The target is the allosteric (dimerisation) domain of a LeuA-type 2-isopropylmalate synthase protein from the Terrabacteria group: MGMMARLRVAGVRVERTPGRVAVSVNLLHNDTMLSARVERPAGESAGVQVAAEAAVEAVRKAAAPGTAFTLQRASSHLVSAGPAVVAHIVVETPRGQEHLVGSALGRGGPLEDAAVAAVVDAVDRRLAWLLRR

The starting binder is an antibody Fv: VH: EVQLVQSGAEVKKPGSSVKVSCKASGYTLDNVNVSWVRQAPGQGLEWMGEISTGYGTTYYAQKFQGRVTITADESTSTAYMELSSLRSEDTAVYYCAREDPETEIPLGYWGQGTLVTVSS VL: NFMLTQPHSVSESPGKTVTISCTRSSGSIKSSYVQWYQQRPGSAPTTVIYRNSKRPSGVPDRFSGSIDSSSNSASLTISGLKTEDEADYYCQSFDSSTESSVFGGGTKLTVL

Structure prediction before any mutation:
Amino acid sequence: MGMMARLRVAGVRVERTPGRVAVSVNLLHNDTMLSARVERPAGESAGVQVAAEAAVEAVRKAAAPGTAFTLQRASSHLVSAGPAVVAHIVVETPRGQEHLVGSALGRGGPLEDAAVAAVVDAVDRRLAWLLRR
Amino acid sequence: EVQLVQSGAEVKKPGSSVKVSCKASGYTLDNVNVSWVRQAPGQGLEWMGEISTGYGTTYYAQKFQGRVTITADESTSTAYMELSSLRSEDTAVYYCAREDPETEIPLGYWGQGTLVTVSS
Amino acid sequence: NFMLTQPHSVSESPGKTVTISCTRSSGSIKSSYVQWYQQRPGSAPTTVIYRNSKRPSGVPDRFSGSIDSSSNSASLTISGLKTEDEADYYCQSFDSSTESSVFGGGTKLTVL
Repeated sequence: MGMMARLRVAGVRVERTPGRVAVSVNLLHNDTMLSARVERPAGESAGVQVAAEAAVEAVRKAAAPGTAFTLQRASSHLVSAGPAVVAHIVVETPRGQEHLVGSALGRGGPLEDAAVAAVVDAVDRRLAWLLRR
Repeated sequence: EVQLVQSGAEVKKPGSSVKVSCKASGYTLDNVNVSWVRQAPGQGLEWMGEISTGYGTTYYAQKFQGRVTITADESTSTAYMELSSLRSEDTAVYYCAREDPETEIPLGYWGQGTLVTVSS
Repeated sequence: NFMLTQPHSVSESPGKTVTISCTRSSGSIKSSYVQWYQQRPGSAPTTVIYRNSKRPSGVPDRFSGSIDSSSNSASLTISGLKTEDEADYYCQSFDSSTESSVFGGGTKLTVL
């Protein structure tokens, strides 16, 4: 195995104004910062969805040629350890379509952080195939 | 236009190793998958493994795990395949093949092939 | 890894149509894209179909590819056969569970 691919959350910032939610995401891909901001009208699950959308947008900035990411759903669930987020991403690649699922526990913090972590968890399973250094 | 030029034919004894090179011209091997495929005389194509040159991640067919090593040198635009513990059954033409990132064809470019003959 | 099974040989007359099958042994044929390669004696393979049904530039439209979920197979169809189509043909797909490529055993096409 050569150089290991790495992707991690470097920051999540949530901004709420009347009727709107914006999430800014910073991911560290090896030594490169991938950043995105997504803003949407506010709703009951909008924060988690917006955070997952921003994370996917950040991931797209390092996408390998011919690779396209689509967030199908990010949703929160109450498990015995507290709230968790599950992210479902469909990826088109030159080799075919893949379905990725990732999850993260809330750990007492904002669920938007868990949403971003869930997206990273989903992508991390196939990192070397999906992203370019 | 892309050309993949492989090293010349080799004759090897059982138990030895061979290292075949595959040099890209016209552009670099940066961030592309390079695959190695062999074909024994009168037989079909057999995938041996590949390298993702961006991360240097390698994948090997189970049949060759432990005997094959695939590497790449991005500075010279050259990929290598080394096969150890050679047997007569390893006599084959060895091809490198590369994805075409513009058309997204996975094995869009092929080298000319390198005949490796294993005999005592 | 799954296997891709092709007939060993097929033959047909010039001007006619031939179909070469490629059956996947486990998992769905739809899980990964199928490519088809033509190989003439003494030459490296060349791609005639990729992503199940797409043709590279320069490949005649009488070459077509398709997928059939019910038989779990891919097919290469060559219509209007010409003597120059006489070659070996290989299907190939990807096994994402092992991160590997799989070739079919190959089919010798004879044009009589």

Binder residues carry H: or L: for the heavy or light chain, and target residues have no prefix. Numbering is sequential along each chain, with no antibody scheme applied.

The site centres on a loop containing Pro94 and Arg95, and a helix from Arg126 to Trp129 that leads into the C-terminal Arg132 and Arg133. At the start, H:Glu50, H:Glu104, L:Tyr33 and L:Phe94 meet the loop, while H:Asn31, H:Tyr55 and L:Glu99 are among those facing the helix and tail.

All structures and effects here are predictions from a model, and none has been checked in the lab. Each round is built on and compared with the template, meaning the best design so far.

## Round 1: H:Y55F and H:E104N

H:Tyr55 hydrogen-bonds to His29, pairs backbones with Met3 and lies against Ala5, Ala128, Arg132 and Arg133, while H:Glu104 rests on Pro94. With Phe and Asn in their places, the variant is predicted to bind far worse and has no reliable pose. Losing the tyrosine hydroxyl may matter, but the substitutions cannot be separated.

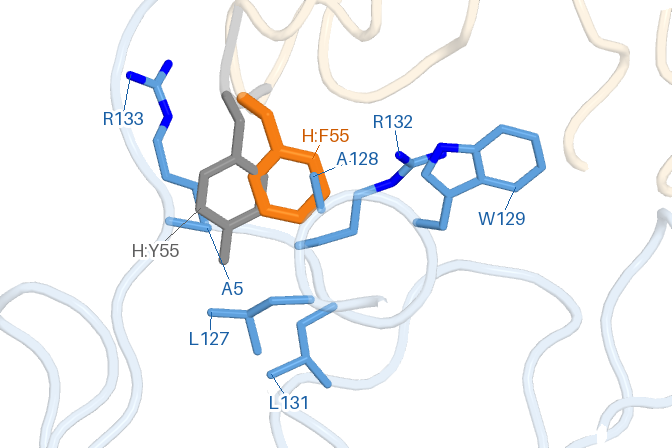
H:Y55F laid onto the template's pose near Ala128, Arg132 and Arg133, with the old side chain gray, the new one orange and target residues blue. Here and below, any dashes link polar atoms that lie close in one sampled model; some don't hold up in repeat predictions, and the text doesn't count them.

## Round 2: H:E50D and H:G54W

H:Glu50 forms a salt bridge with Arg95, and the H:Gly54 backbone hydrogen-bonds to Arg133. Shortening the acid while replacing the glycine with tryptophan is predicted to be very damaging. The resulting contacts are uncertain, though a stretched salt bridge and crowding near the tail are both plausible.

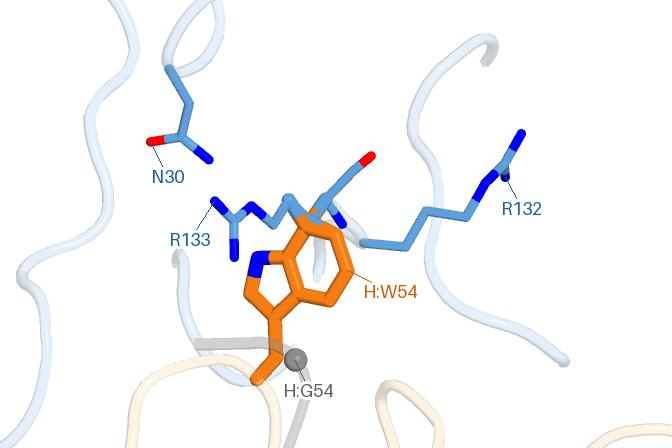
H:G54W with Asn30, Arg132 and Arg133.

## Round 3: H:E50D

Here H:Glu50, the partner of Arg95, is shortened alone. The variant is inferior by the score, without a dependable pose. Aspartate keeps the charge, so reach probably matters. The larger drop in round 2 suggests that H:G54W adds its own cost.

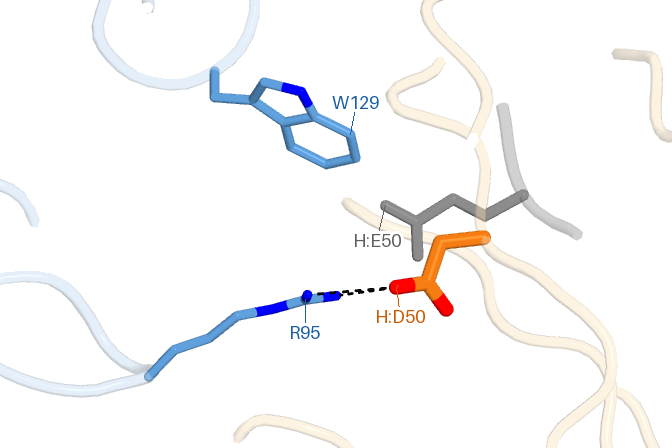
H:E50D with Arg95 and Trp129.

## Round 4: H:E50F

The same salt-bridging glutamate becomes phenylalanine. Predicted binding is far worse, and the Fv cannot be placed with confidence. Aromatic rings can stack on arginine, but here one apparently cannot replace the carboxylate.

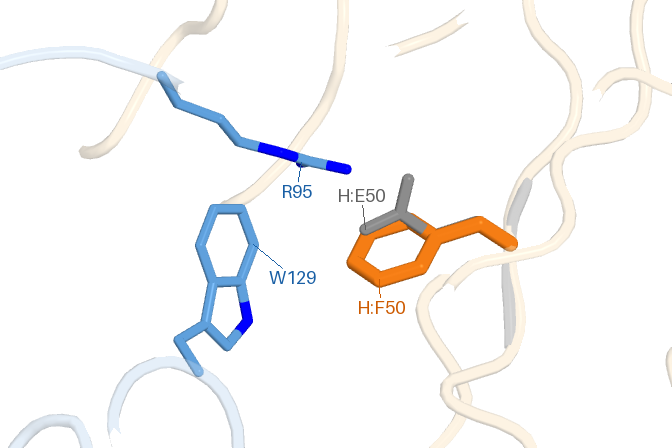
H:E50F laid onto the template's pose, beside Arg95 and Trp129.

## Round 5: H:P101A and L:Y33Q

H:Pro101 only grazes Pro65. L:Tyr33 hydrogen-bonds to Glu92, lies along Pro94, Arg95 and Gly96, and pairs its backbone with that of Arg95. The double substitution is far inferior by the score and yields no trustworthy geometry. Glutamine probably covers the loop less well than a ring, although removing the proline could also loosen CDR-H3.

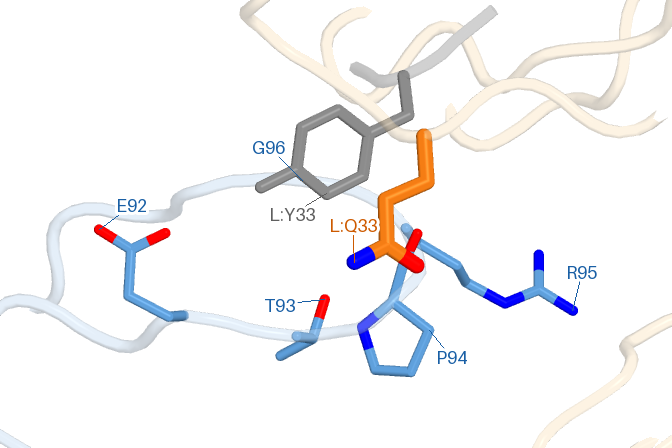
L:Y33Q with the stretch from Glu92 to Gly96.

## Round 6: H:P106L and L:E99D

H:Pro106 makes only glancing contact with Pro94, while L:Glu99 forms a salt bridge with Arg126 and leans on Trp129. The variant is predicted to bind better and becomes the template.

H:Leu106 sits against Pro94 and Arg95, and L:Asp99 keeps the glutamate's contacts. H:Tyr55 also shifts its packing from Ala5, Arg132 and Arg133 to Arg6, Leu127 and Leu131. Fuller coverage of the loop could explain the gain, but this round cannot assign it to either substitution.

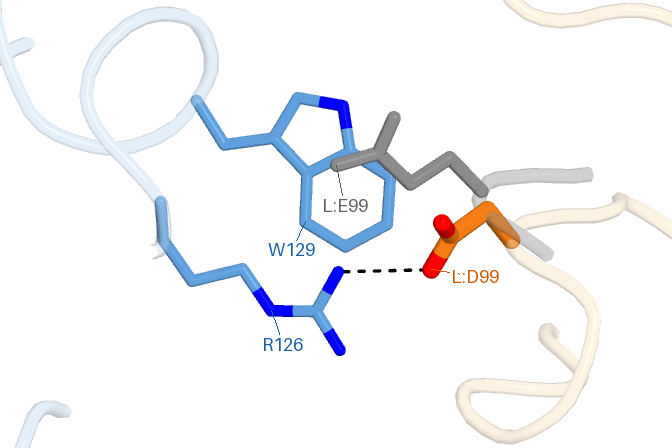
L:E99D with Arg126 and Trp129.

## Round 7: H:E50S and L:Y33W

Both original residues engage Arg95, H:Glu50 through its charge and L:Tyr33 through packing and a backbone hydrogen bond. Serine and tryptophan together are predicted to be severely damaging, leaving no convincing pose. Losing the acid could account for much of that, so the tryptophan's effect remains unclear.

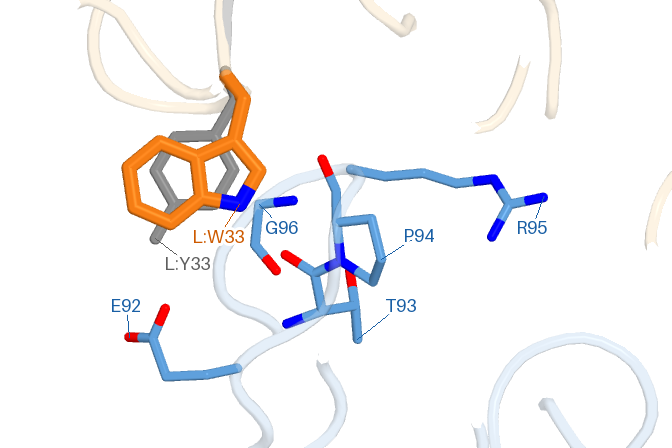
L:Y33W laid onto the template's pose, along Glu92 to Gly96.

## Round 8: H:Y55A

In the template, H:Tyr55 nestles among Arg6, Leu127, Ala128 and Leu131 and hydrogen-bonds to His29. The alanine variant is predicted to bind far worse. Its placement is uncertain, but a methyl group presumably supplies little of the packing and cannot make the hydrogen bond.

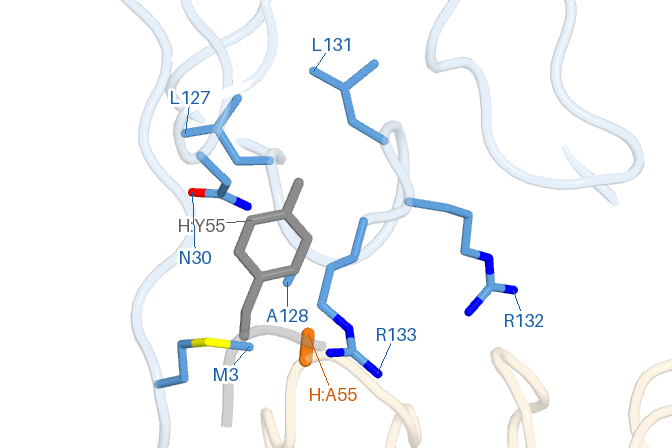
H:Y55A with nearby residues including Leu127, Ala128 and Leu131.

## Round 9: H:Y55L

Leucine now replaces the same tyrosine between His29 and the helix. By the score, this is far inferior to the template, and no reliable pose emerges. Hydrophobic bulk alone seems insufficient, which points to the flat ring, its hydroxyl or both.

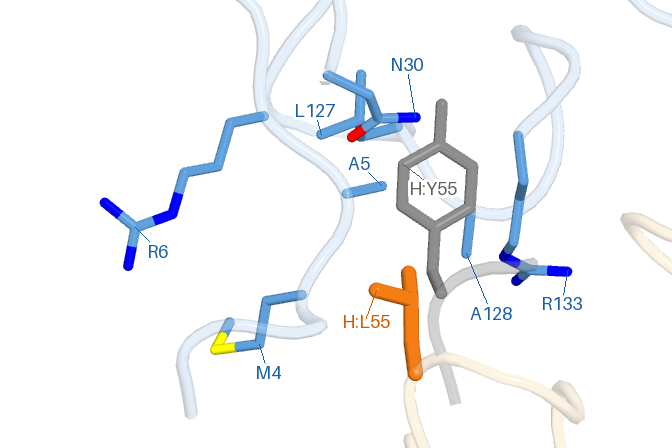
H:Y55L with nearby residues including Arg6, Leu127 and Ala128.

## Round 10: H:N33F and H:S52A

H:Asn33 hardly reaches Arg95 and Arg132, while H:Ser52 touches Ala128 and hydrogen-bonds to its backbone. The pair is predicted to be advantageous, and both substitutions enter the template.

H:Phe33 packs against Arg95, Trp129 and Arg132. H:Ala52 only brushes Ala128, and H:Tyr55 loses contact with Leu131. A ring suits the flat faces of arginine and tryptophan, so the new packing may outweigh the lost hydrogen bond.

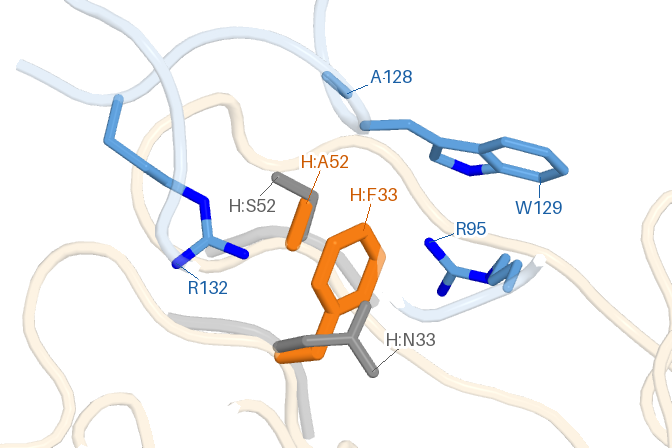
H:N33F and H:S52A with Arg95, Ala128, Trp129 and Arg132.

## Round 11: H:Y55W and L:Y33I

H:Tyr55 contacts Arg6, His29, Leu127 and Ala128, and L:Tyr33 covers the Arg95 loop while bonding to Glu92. With tryptophan and isoleucine there, predicted binding is far worse and the pose is unresolved. Neither replacement matches tyrosine's shape or hydroxyl, and either could be responsible.

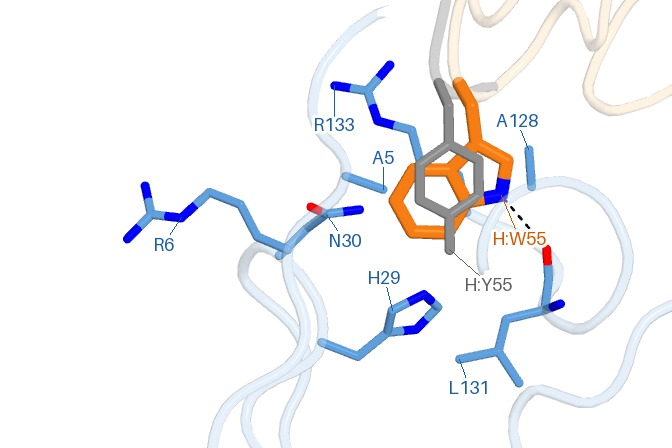
H:Y55W with nearby residues including Arg6, His29 and Ala128.

## Round 12: H:A52S

H:Ala52, in marginal contact with Ala128, returns to serine. This is predicted to be tolerated, with essentially no change, and the template keeps alanine. The serine also just skims Ala128, without regaining its hydrogen bond. The gain in round 10 therefore appears to come from H:Phe33.

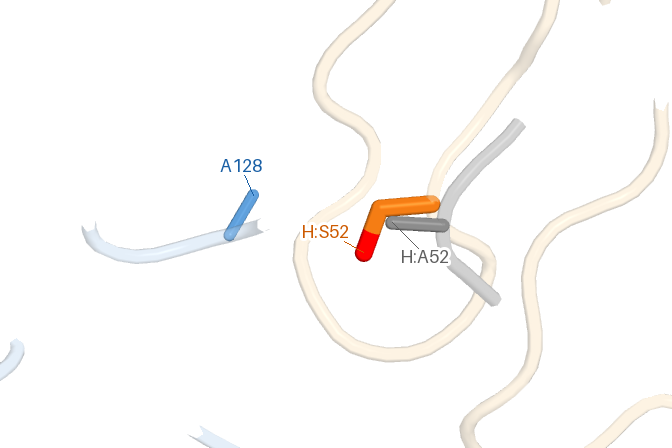
H:A52S beside Ala128.

## Round 13: H:L106P

H:Leu106, now resting on Arg95, reverts to proline. The variant is inferior by the score, so leucine stays.

Proline scarcely reaches Pro94. H:Glu104 gains contact with Pro94, but H:Phe33 loses Arg132 and L:Tyr33 loses its bond to Glu92. Leucine probably both packs the loop and steadies neighbouring contacts, supporting its role in round 6.

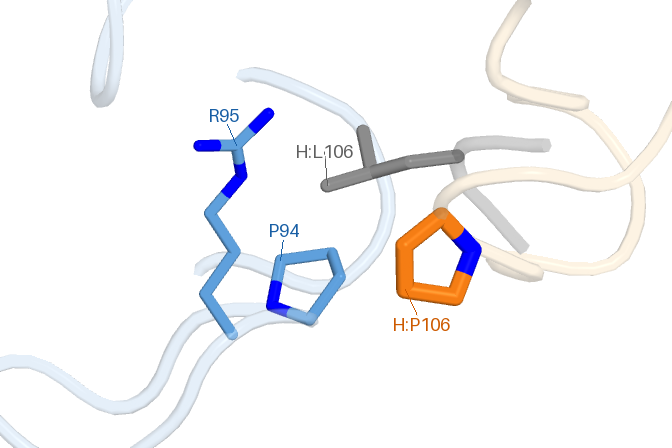
H:L106P with Pro94 and Arg95.

## Round 14: L:Y33D

L:Tyr33, bonded to Glu92 and spread over Pro94 to Gly96, becomes aspartate. The variant is predicted to bind worse.

L:Asp33 touches only Pro94. H:Leu106 also comes off Arg95, and H:Tyr55 loses a backbone hydrogen bond to Arg6. Despite the nearby arginine, a short acid seems a poor substitute for the ring's broad surface, and Glu92 may repel it.

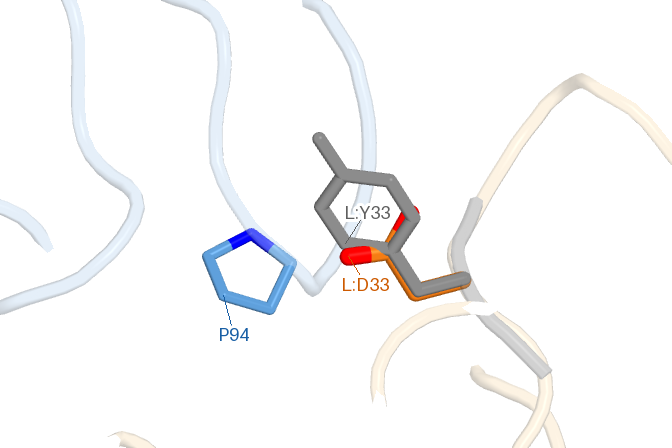
L:Y33D beside Pro94, with the template laid onto the new pose.

## Round 15: H:E104G

H:Glu104 now lies against Pro65 and Gly66 and hydrogen-bonds to the Gly66 backbone. The glycine variant is superior by the score and becomes the template.

H:Gly104 has only faint contact with Pro65 and Pro94, but L:Arg51 now packs against Gly66 and bonds to its backbone. Meanwhile, H:Tyr59 and L:Asp99 lose Trp129, and L:Ser96 loses a backbone hydrogen bond to Arg126. Glycine may make room for L:Arg51 or relax CDR-H3, though the contacts alone do not explain the net gain.

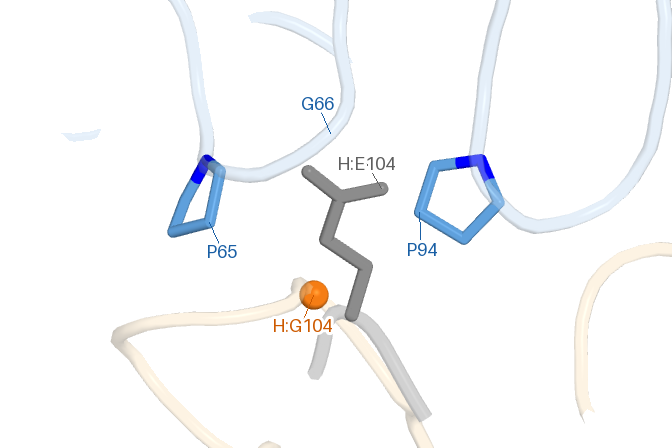
H:E104G with Pro65, Gly66 and Pro94.

## Round 16: H:N31W and H:Y55S

H:Asn31 touches Arg132 and hydrogen-bonds to its backbone, while H:Tyr55 bonds to His29 and rests on Leu127 and Ala128. Tryptophan and serine here are predicted to be very damaging, with no dependable pose. Given round 8, losing the tyrosine could suffice, so H:N31W cannot be judged separately.

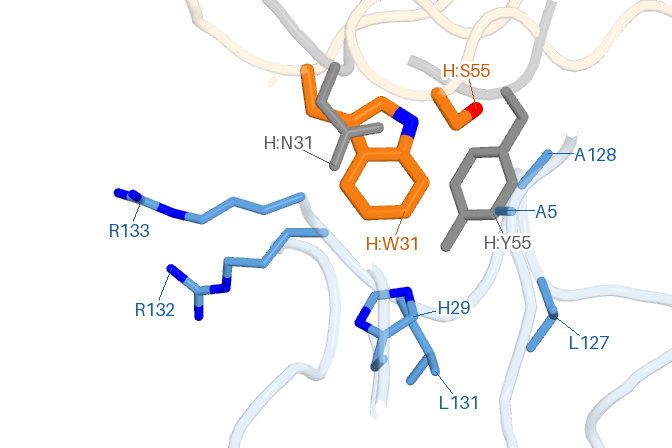
H:N31W and H:Y55S with nearby residues including His29, Leu127, Ala128 and Arg132.

## What the predictions favor

The best design is the one from round 15: VH: EVQLVQSGAEVKKPGSSVKVSCKASGYTLDNVFVSWVRQAPGQGLEWMGEIATGYGTTYYAQKFQGRVTITADESTSTAYMELSSLRSEDTAVYYCAREDPETGILLGYWGQGTLVTVSS VL: NFMLTQPHSVSESPGKTVTISCTRSSGSIKSSYVQWYQQRPGSAPTTVIYRNSKRPSGVPDRFSGSIDSSSNSASLTISGLKTEDEADYYCQSFDSSTDSSVFGGGTKLTVL

It carries H:N33F, H:S52A, H:E104G, H:P106L and L:E99D. It is predicted to bind far better than the start, with a confidently modelled interface.

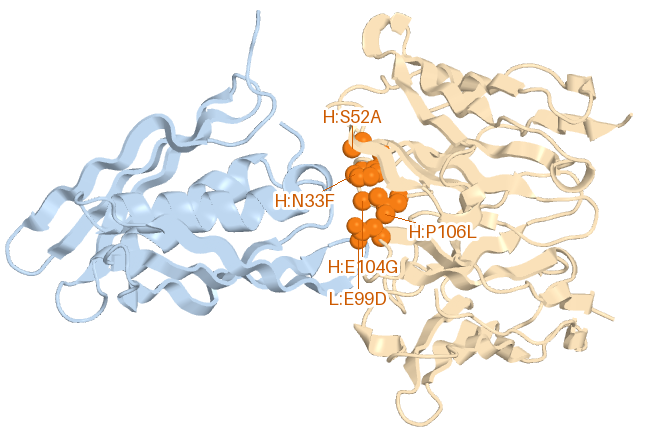
The final complex, with the target pale blue, the binder pale orange and side chains that differ from the start as orange spheres.

The predictions favor surrounding Arg95 with a long acid at H:50, an aromatic ring at H:33, leucine at H:106 and tyrosine at L:33, which also bonds to Glu92. Beside the helix, they favor tyrosine at H:55, spanning His29, Leu127 and Ala128. L:Phe94 packs against Arg95 and Trp129, and salt bridges join H:Glu99 to Arg132 and L:Asp99 to Arg126, although no round isolates these contributions. Glycine is preferred to glutamate at H:104, while H:52 accepts alanine or serine.

The changes to avoid are shortening or removing the H:50 acid, trading H:Tyr55 for a small or aliphatic residue, putting aspartate at L:33 or proline at H:106, and probably adding bulk at H:54.